The target was an acyl carrier protein from Spirosoma, possibly a single domain of it.

Target sequence: MQTVYTHLRYFLTRTFTLKSADIAPGEQLQRDLGLNEWEFLEVVVYLETLFGLTLPDDTLVPVLTVEQLCSLIVSHKPGGIVPLPLMNSRVAA

Starting nanobody (VHH), numbered sequentially along the chain: QVQLVESGGGSVQAGGSLRLSCVASGDTSGVYVLGWFRQAPGKEREGVAALFITRGITYYADSVKGRFTVSLDNAKNTVYLQMNSLKPEDTALYYCAALDFLLGGGGPTGSWDYWGQGTQVTVSA

In silico complex, binder last:
Amino acid sequence: MQTVYTHLRYFLTRTFTLKSADIAPGEQLQRDLGLNEWEFLEVVVYLETLFGLTLPDDTLVPVLTVEQLCSLIVSHKPGGIVPLPLMNSRVAA
Amino acid sequence: QVQLVESGGGSVQAGGSLRLSCVASGDTSGVYVLGWFRQAPGKEREGVAALFITRGITYYADSVKGRFTVSLDNAKNTVYLQMNSLKPEDTALYYCAALDFLLGGGGPTGSWDYWGQGTQVTVSA
């Protein structure tokens, strides 16, 4: 929970210029933090990529709060970062 | 570093179609979202479409929903924007953009990690 919450706050402050103090566990991502559907999907996909998981589509409701999203990630965590399908590299390192 | 190069822009009459292409090169292994943005003269740049690669999900701005389709040919590292039923209000400079998992960009009005130089689309009445 705390690790997911830390990453979520970091992403929200970095990406959407939200103040860390405004990101409380009970705040709804869309209604209270002001994320539109595009921004909401970015948050979800970022956490899924970071933790190597995919949340069920029916859990991604518009009323989701900060702590509810963190709880979903924790409950679906597969025990580490797992490679997900990303864009293929066209250039050798 | 990722390089994005758009092509396929041009002039078309209202009701017509265009397909934009964006070829990605460099170290694309961290790219997890691809997007198309546009900027009309005198307006702020806006997100048009996004492909969230890890979920295979696409998002479209309301103004283009049902008319535009984003897709990825991962073998060619090329993202497409198929634009149908074009309207004069679709006239804009169109940009391809990408988010890298390890970098800090994002948002439909925010700064993304990588950008192309843009390709002009002009729709006449």

All structures and binding effects described here were predicted by computation, and none was measured in a laboratory.

## Step 1: V31->F and G107->K

Once V31->F in the binder's CDR1 and G107->K in its CDR3 were made, the predicted interaction with the target stayed about as it was in the parent. The parent is the best design so far, here the starting nanobody. Neither molecule could be placed on the target with confidence, so the added ring and positive charge had no contacts to interpret. Both mutations were dropped.

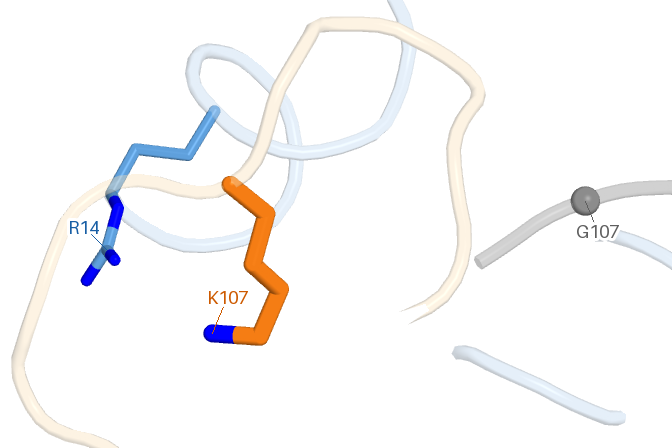
G107->K near target R14, with the old binder laid onto the new pose, the old residue in gray, the new one in orange and the target in blue. The close-ups each come from a single predicted structure, whose polar contacts are dashed; the description keeps to bonds found in a majority of the models.

## Step 2: Y32->D and I53->Y

Swapping in Y32->D (CDR1) and I53->Y (CDR2) left the nanobody an equally good predicted binder. One loop traded an aromatic ring for an acid and the other gained a ring, but the binding mode remained unresolved. The parent was retained.

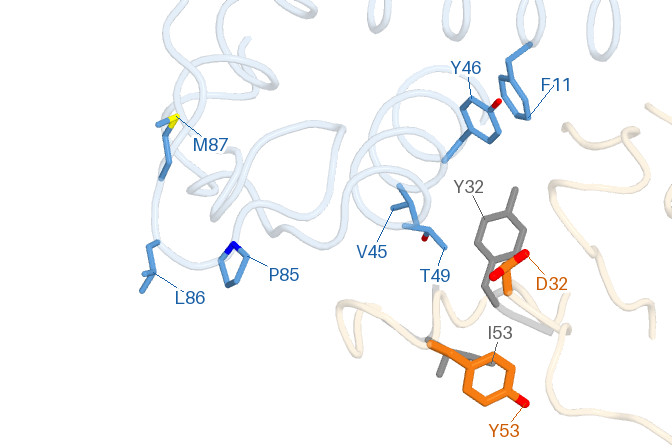
Y32->D and I53->Y with target F11, V45, Y46, T49 and P85 to M87.

## Step 3: V31->I

The takeaway for V31->I in CDR1 was that predicted binding held steady. Unlike the parent, this variant had definable contacts: I31 lay against target M87, and their backbones shared a hydrogen bond. Isoleucine is a natural nonpolar partner for methionine, but the contact brought no clear advantage, and valine stayed.

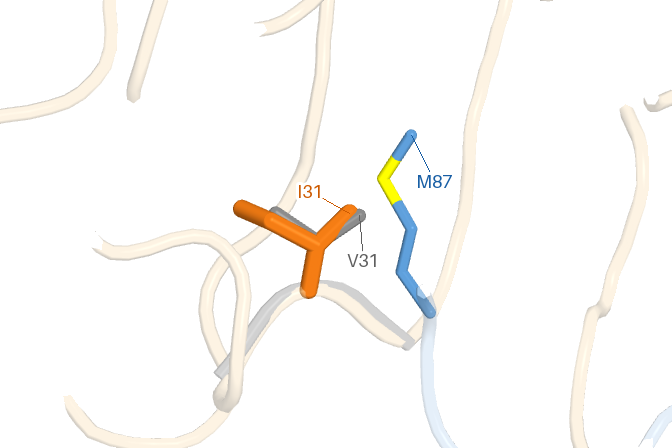
V31->I beside target M87.

## Step 4: S29->T

In the S29->T variant, modelled recognition of the target was essentially unchanged. Threonine kept the hydroxyl at this CDR1 position and added a methyl group. The placement of the nanobody was still uncertain, and the mutation was not kept.

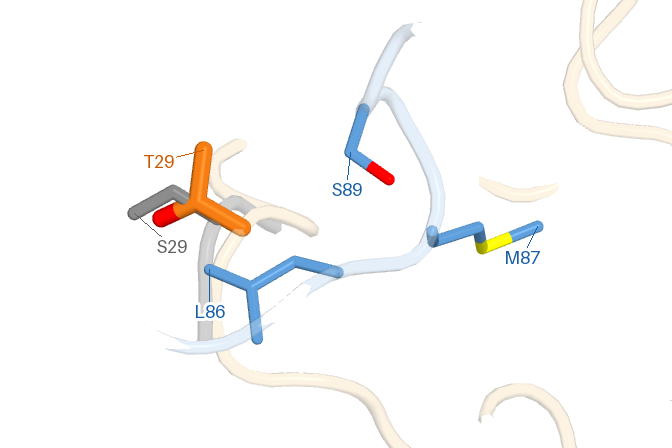
S29->T with target L86, M87 and S89.

## Step 5: R55->F

For the R55->F variant, the predicted affinity declined. This CDR2 mutation replaced a flexible, positively charged side chain with a nonpolar ring. With no reliable pose before or after, the loss could not be traced to a contact. R55 was retained.

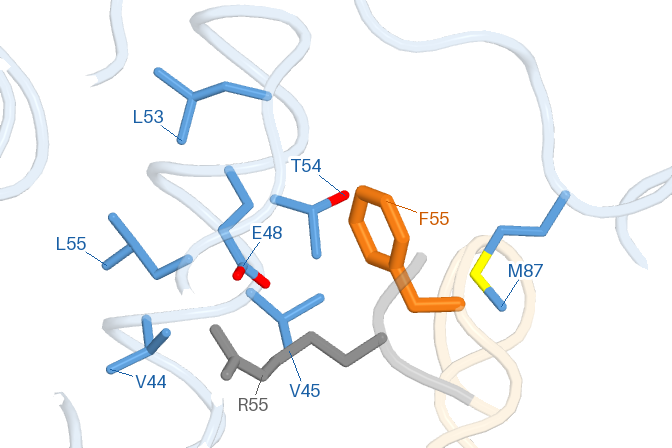
R55->F with target V44, V45, E48, L53 to L55 and M87.

## Step 6: D27->S, F52->W, R55->W and G106->D

The combined change of D27->S (CDR1), F52->W and R55->W (CDR2), and G106->D (CDR3) seemed to hurt predicted binding. Again no dependable complex emerged. Removing R55 had already been costly alone and may have contributed, but the individual effects could not be separated. The whole set was discarded.

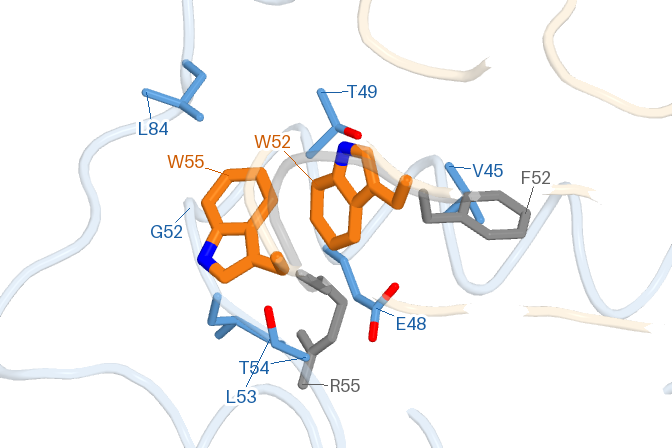
R55->W and F52->W near target V45, E48, T49 and G52 to T54, with the old binder laid onto the new pose.

## Step 7: R55->D

Once R55->D reversed the charge at this CDR2 position, the computed interaction was undermined. The pose was still too uncertain to explain why. Since both a neutral ring and an acid had done worse than arginine, its positive charge or its long, hydrogen-bonding side chain probably mattered. The starting nanobody remained the parent.

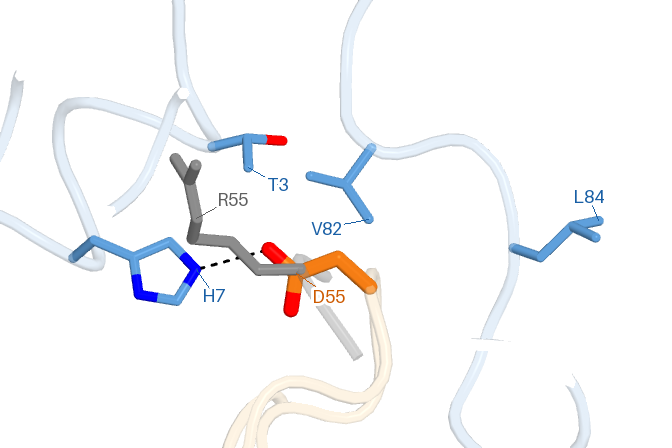
R55->D with target T3, H7, V82 and L84, with the old binder laid onto the new pose.

## Step 8: L99->R and W112->Y

Swapping in L99->R and W112->Y, both in CDR3, made the nanobody a far stronger predicted binder. Where the parent had lacked a settled pose, R99 now formed a salt bridge with target E42. Binder Y112 rested against that same helical glutamate and hydrogen-bonded to both it and target W38.

The chemistry suggested a reason. Leucine offers nothing to a carboxylate, whereas arginine complements its charge, and a tyrosine hydroxyl can both donate and accept hydrogen bonds. Neither mutation was tested alone, so the credit belonged to the pair. This design became the parent.

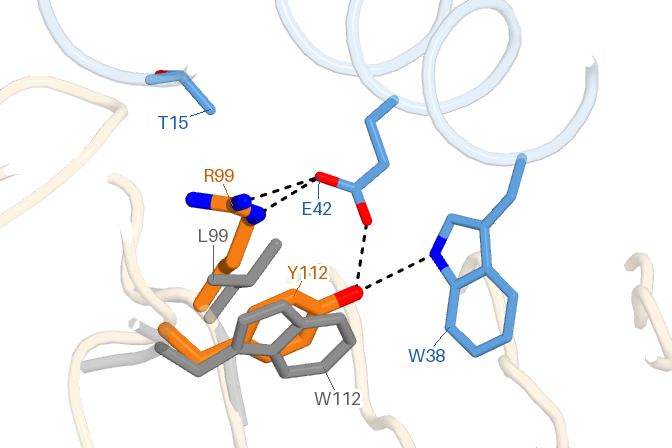
W112->Y and L99->R with target T15, W38 and E42.

## Step 9: S29->D, L34->R, G110->K and Y112->T

The takeaway for S29->D and L34->R in CDR1, together with G110->K and Y112->T in CDR3, was that predicted binding deteriorated sharply. The defined pose disappeared. In the parent, binder S29 had grazed target P85 and L86, L34 had leaned on target M87, and G110 had made a backbone-to-backbone hydrogen bond with target R14.

There were several plausible causes. Arginine put a charge at a nonpolar contact, lysine brought positive charge toward R14, and threonine was probably too short to replace the bonds from Y112 to target W38 and E42. None could be singled out, and all were rejected.

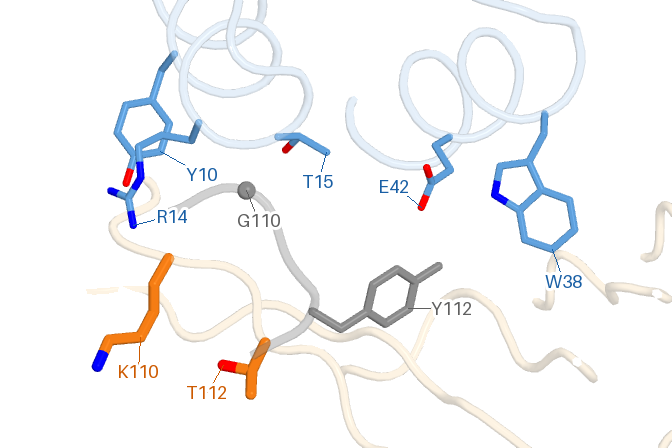
Y112->T and G110->K with target Y10, R14, T15, W38 and E42.

## Step 10: F101->L

In the F101->L variant, predicted recognition of the target was better. Leucine at this CDR3 position nestled against the same helical target residues as phenylalanine had: Y46, T49 and L50. The new contacts appeared in CDR1, where binder Y32 now reached target Y46 and T49. The smaller side chain may have kept the hydrophobic fit while leaving room for Y32 to settle. L101 was carried forward in the new parent.

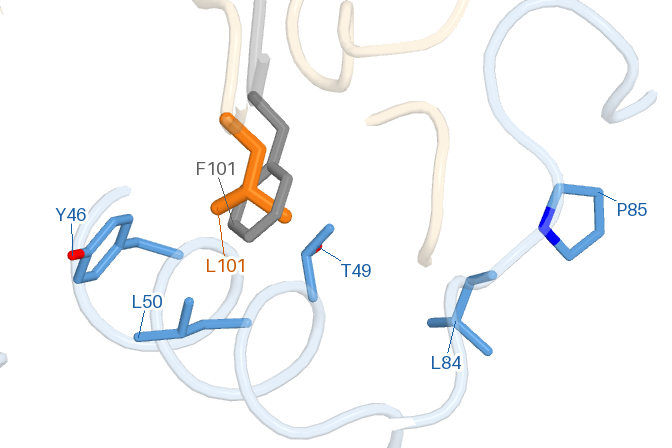
F101->L with target Y46, T49, L50, L84 and P85.

## Step 11: G104->L

For the G104->L variant, the computed affinity held steady. The CDR3 glycine had made no consistent contact, and leucine only brushed target Y10. Elsewhere, binder T109 gained a hydrogen bond to target R14. These additions did not amount to a predicted benefit, so glycine stayed.

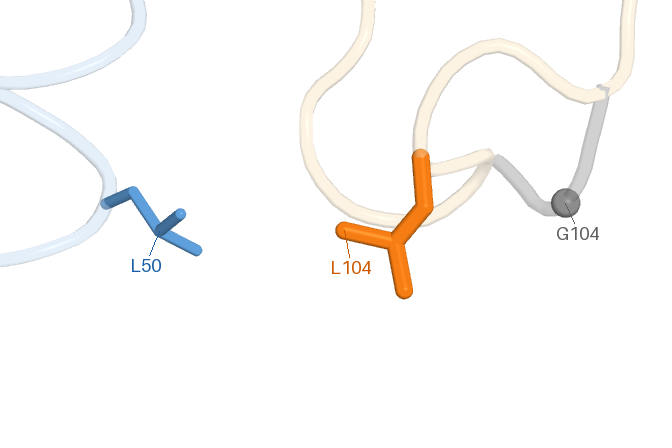
G104->L with target L50, with the old binder laid onto the new pose.

## Step 12: T54->S

The T54->S change in CDR2 seemed to hurt predicted binding. Binder T54 had hydrogen-bonded to target T49 and fitted against T49 and L86. Serine lost that bond and made only glancing contact with target V45, E48, T49 and P85. In this parent, threonine's methyl group may have supplied packing and held the hydroxyl in position. The mutation was not adopted.

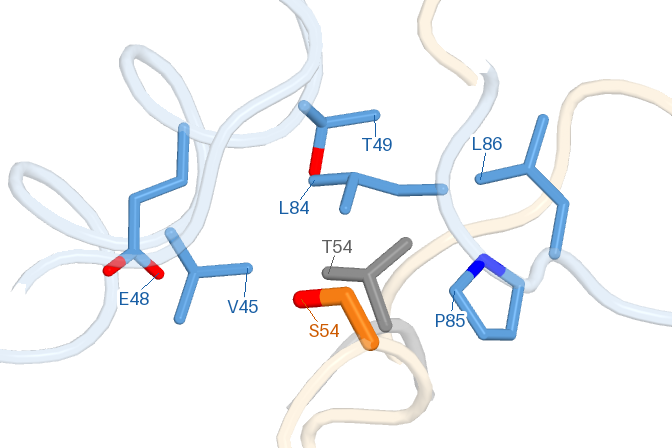
Binder T54->S with target V45, E48, T49 and L84 to L86.

## Step 13: F52->D

Once F52->D was made in CDR2, the modelled interaction was severely undermined. The phenyl ring had covered target L41, E42 and V45 along a helix, and with aspartate no trustworthy pose remained. A short acid probably failed to cover the nonpolar surface and may also have been repelled by E42. F52 was retained.

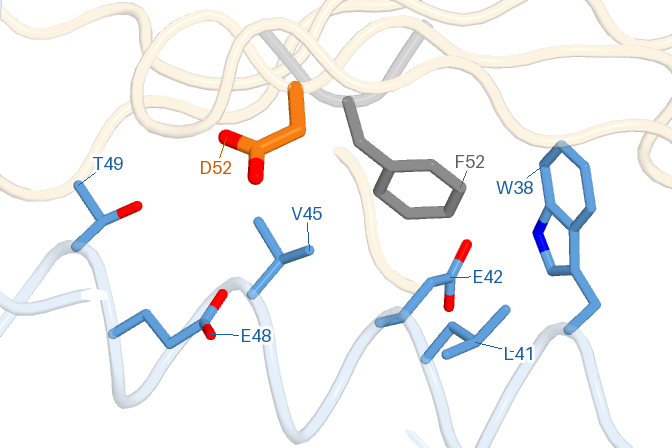
F52->D with target W38, L41, E42, V45, E48 and T49.

## Step 14: I57->S

Swapping in I57->S left the nanobody about as good a predicted binder as its parent. Neither side chain at this CDR2 position touched the target consistently, which fitted its tolerance of a smaller, polar residue. Binder framework residue N74 lost its contact with target N88 at no evident cost. The parent was unchanged.

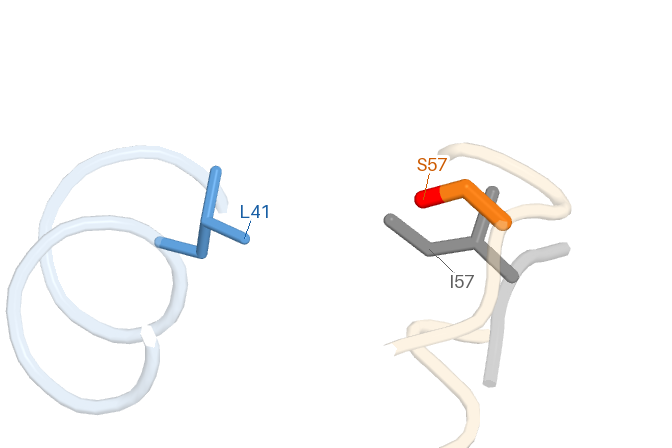
Binder I57->S with target L41.

## Step 15: T54->S, I57->S, L103->R and P108->S

The takeaway for T54->S and I57->S in CDR2, combined with L103->R and P108->S in CDR3, was that predicted binding improved. Binder S54 gave up threonine's contacts with target T49 and L86. This time it hydrogen-bonded to target E48 and made a backbone hydrogen bond with the target's own T54. Binder Y32 also gained contact with target F11. Positions 57, 103 and 108 had no lasting target contacts before or after.

Alone, T54->S had been harmful and I57->S neutral, so the result depended on context. The accompanying mutations may have shifted the loops enough for serine to find new partners, although the contacts did not establish this. All four were carried forward.

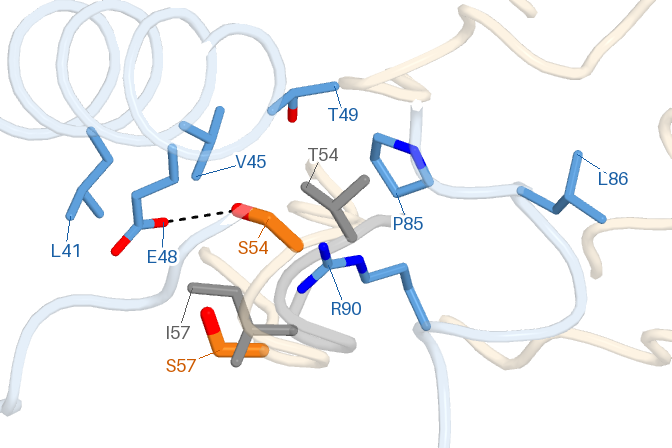
Binder T54->S and I57->S with target L41, V45, E48, T49, P85, L86 and R90.

## Step 16: A50->M and R99->F

In the variant with A50->M (CDR2) and R99->F (CDR3), predicted recognition was far poorer. Methionine touched target W38 just as alanine had, but F99 could not continue arginine's salt bridge and merely skimmed target E42. The pose shifted, and binder Y32 lost target F11, V45 and Y46. A new backbone hydrogen bond from binder G107 to E42 did not compensate.

Losing the charge pair was a likely cause, although the larger methionine could also have displaced the nanobody. Both mutations were rejected.

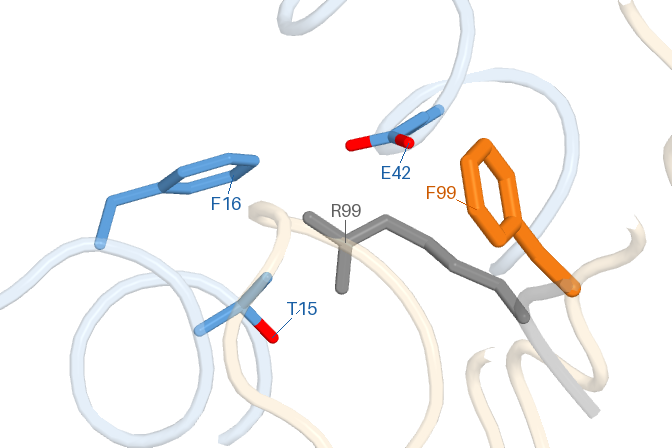
R99->F with target T15, F16 and E42.

## The resulting design

The best design overall came from step 15 and was predicted to bind far better than the start, with a moderately confident interface. It carried T54->S, I57->S, L99->R, F101->L, L103->R, P108->S and W112->Y.

Final sequence: QVQLVESGGGSVQAGGSLRLSCVASGDTSGVYVLGWFRQAPGKEREGVAALFISRGSTYYADSVKGRFTVSLDNAKNTVYLQMNSLKPEDTALYYCAARDLLRGGGGSTGSYDYWGQGTQVTVSA

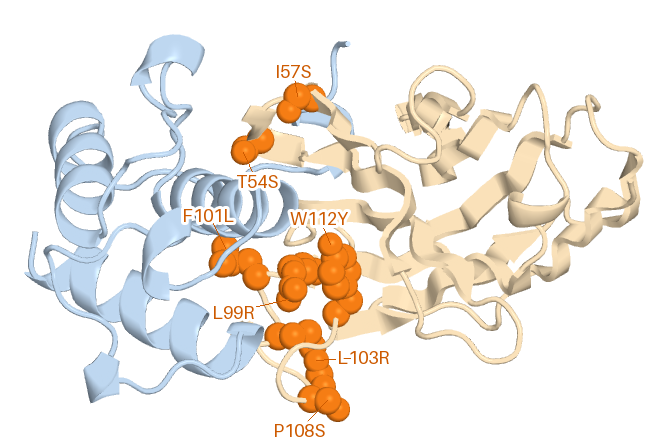
The whole final complex, with the target in pale blue, the binder in pale orange and side chains that differ from the start as orange spheres.

## What this target wanted from a binder

The predictions favored a binder that matched both the acidic and the nonpolar residues along the target's helical stretch from E37 to L50. Target E42 was met by a cation, binder R99, and by the hydroxyl-bearing ring of Y112, which also bonded to target W38. Binder R55 formed salt bridges with target E48 and D57, offering a plausible reason for the earlier losses at that position. Binder Y59 hydrogen-bonded to target E37. Position 54 was served by a small hydroxyl side chain, with the choice of serine or threonine depending on the other mutations.

For the nonpolar surface, the models favored a ring at binder position 52 over target L41 and V45, and leucine rather than phenylalanine at 101 against target Y46, T49 and L50. Binder Y32 spanned target F11, V45, Y46 and T49. Around this core, binder F37 and A50 met target W38, while V31 and L34 met target M87.

The predictions argued against an acid at binder position 52 and against acidic or aromatic replacements for R55. Combinations that removed R99 or Y112 also fared very poorly, while extra bulk at 31 or 104 brought no expected gain.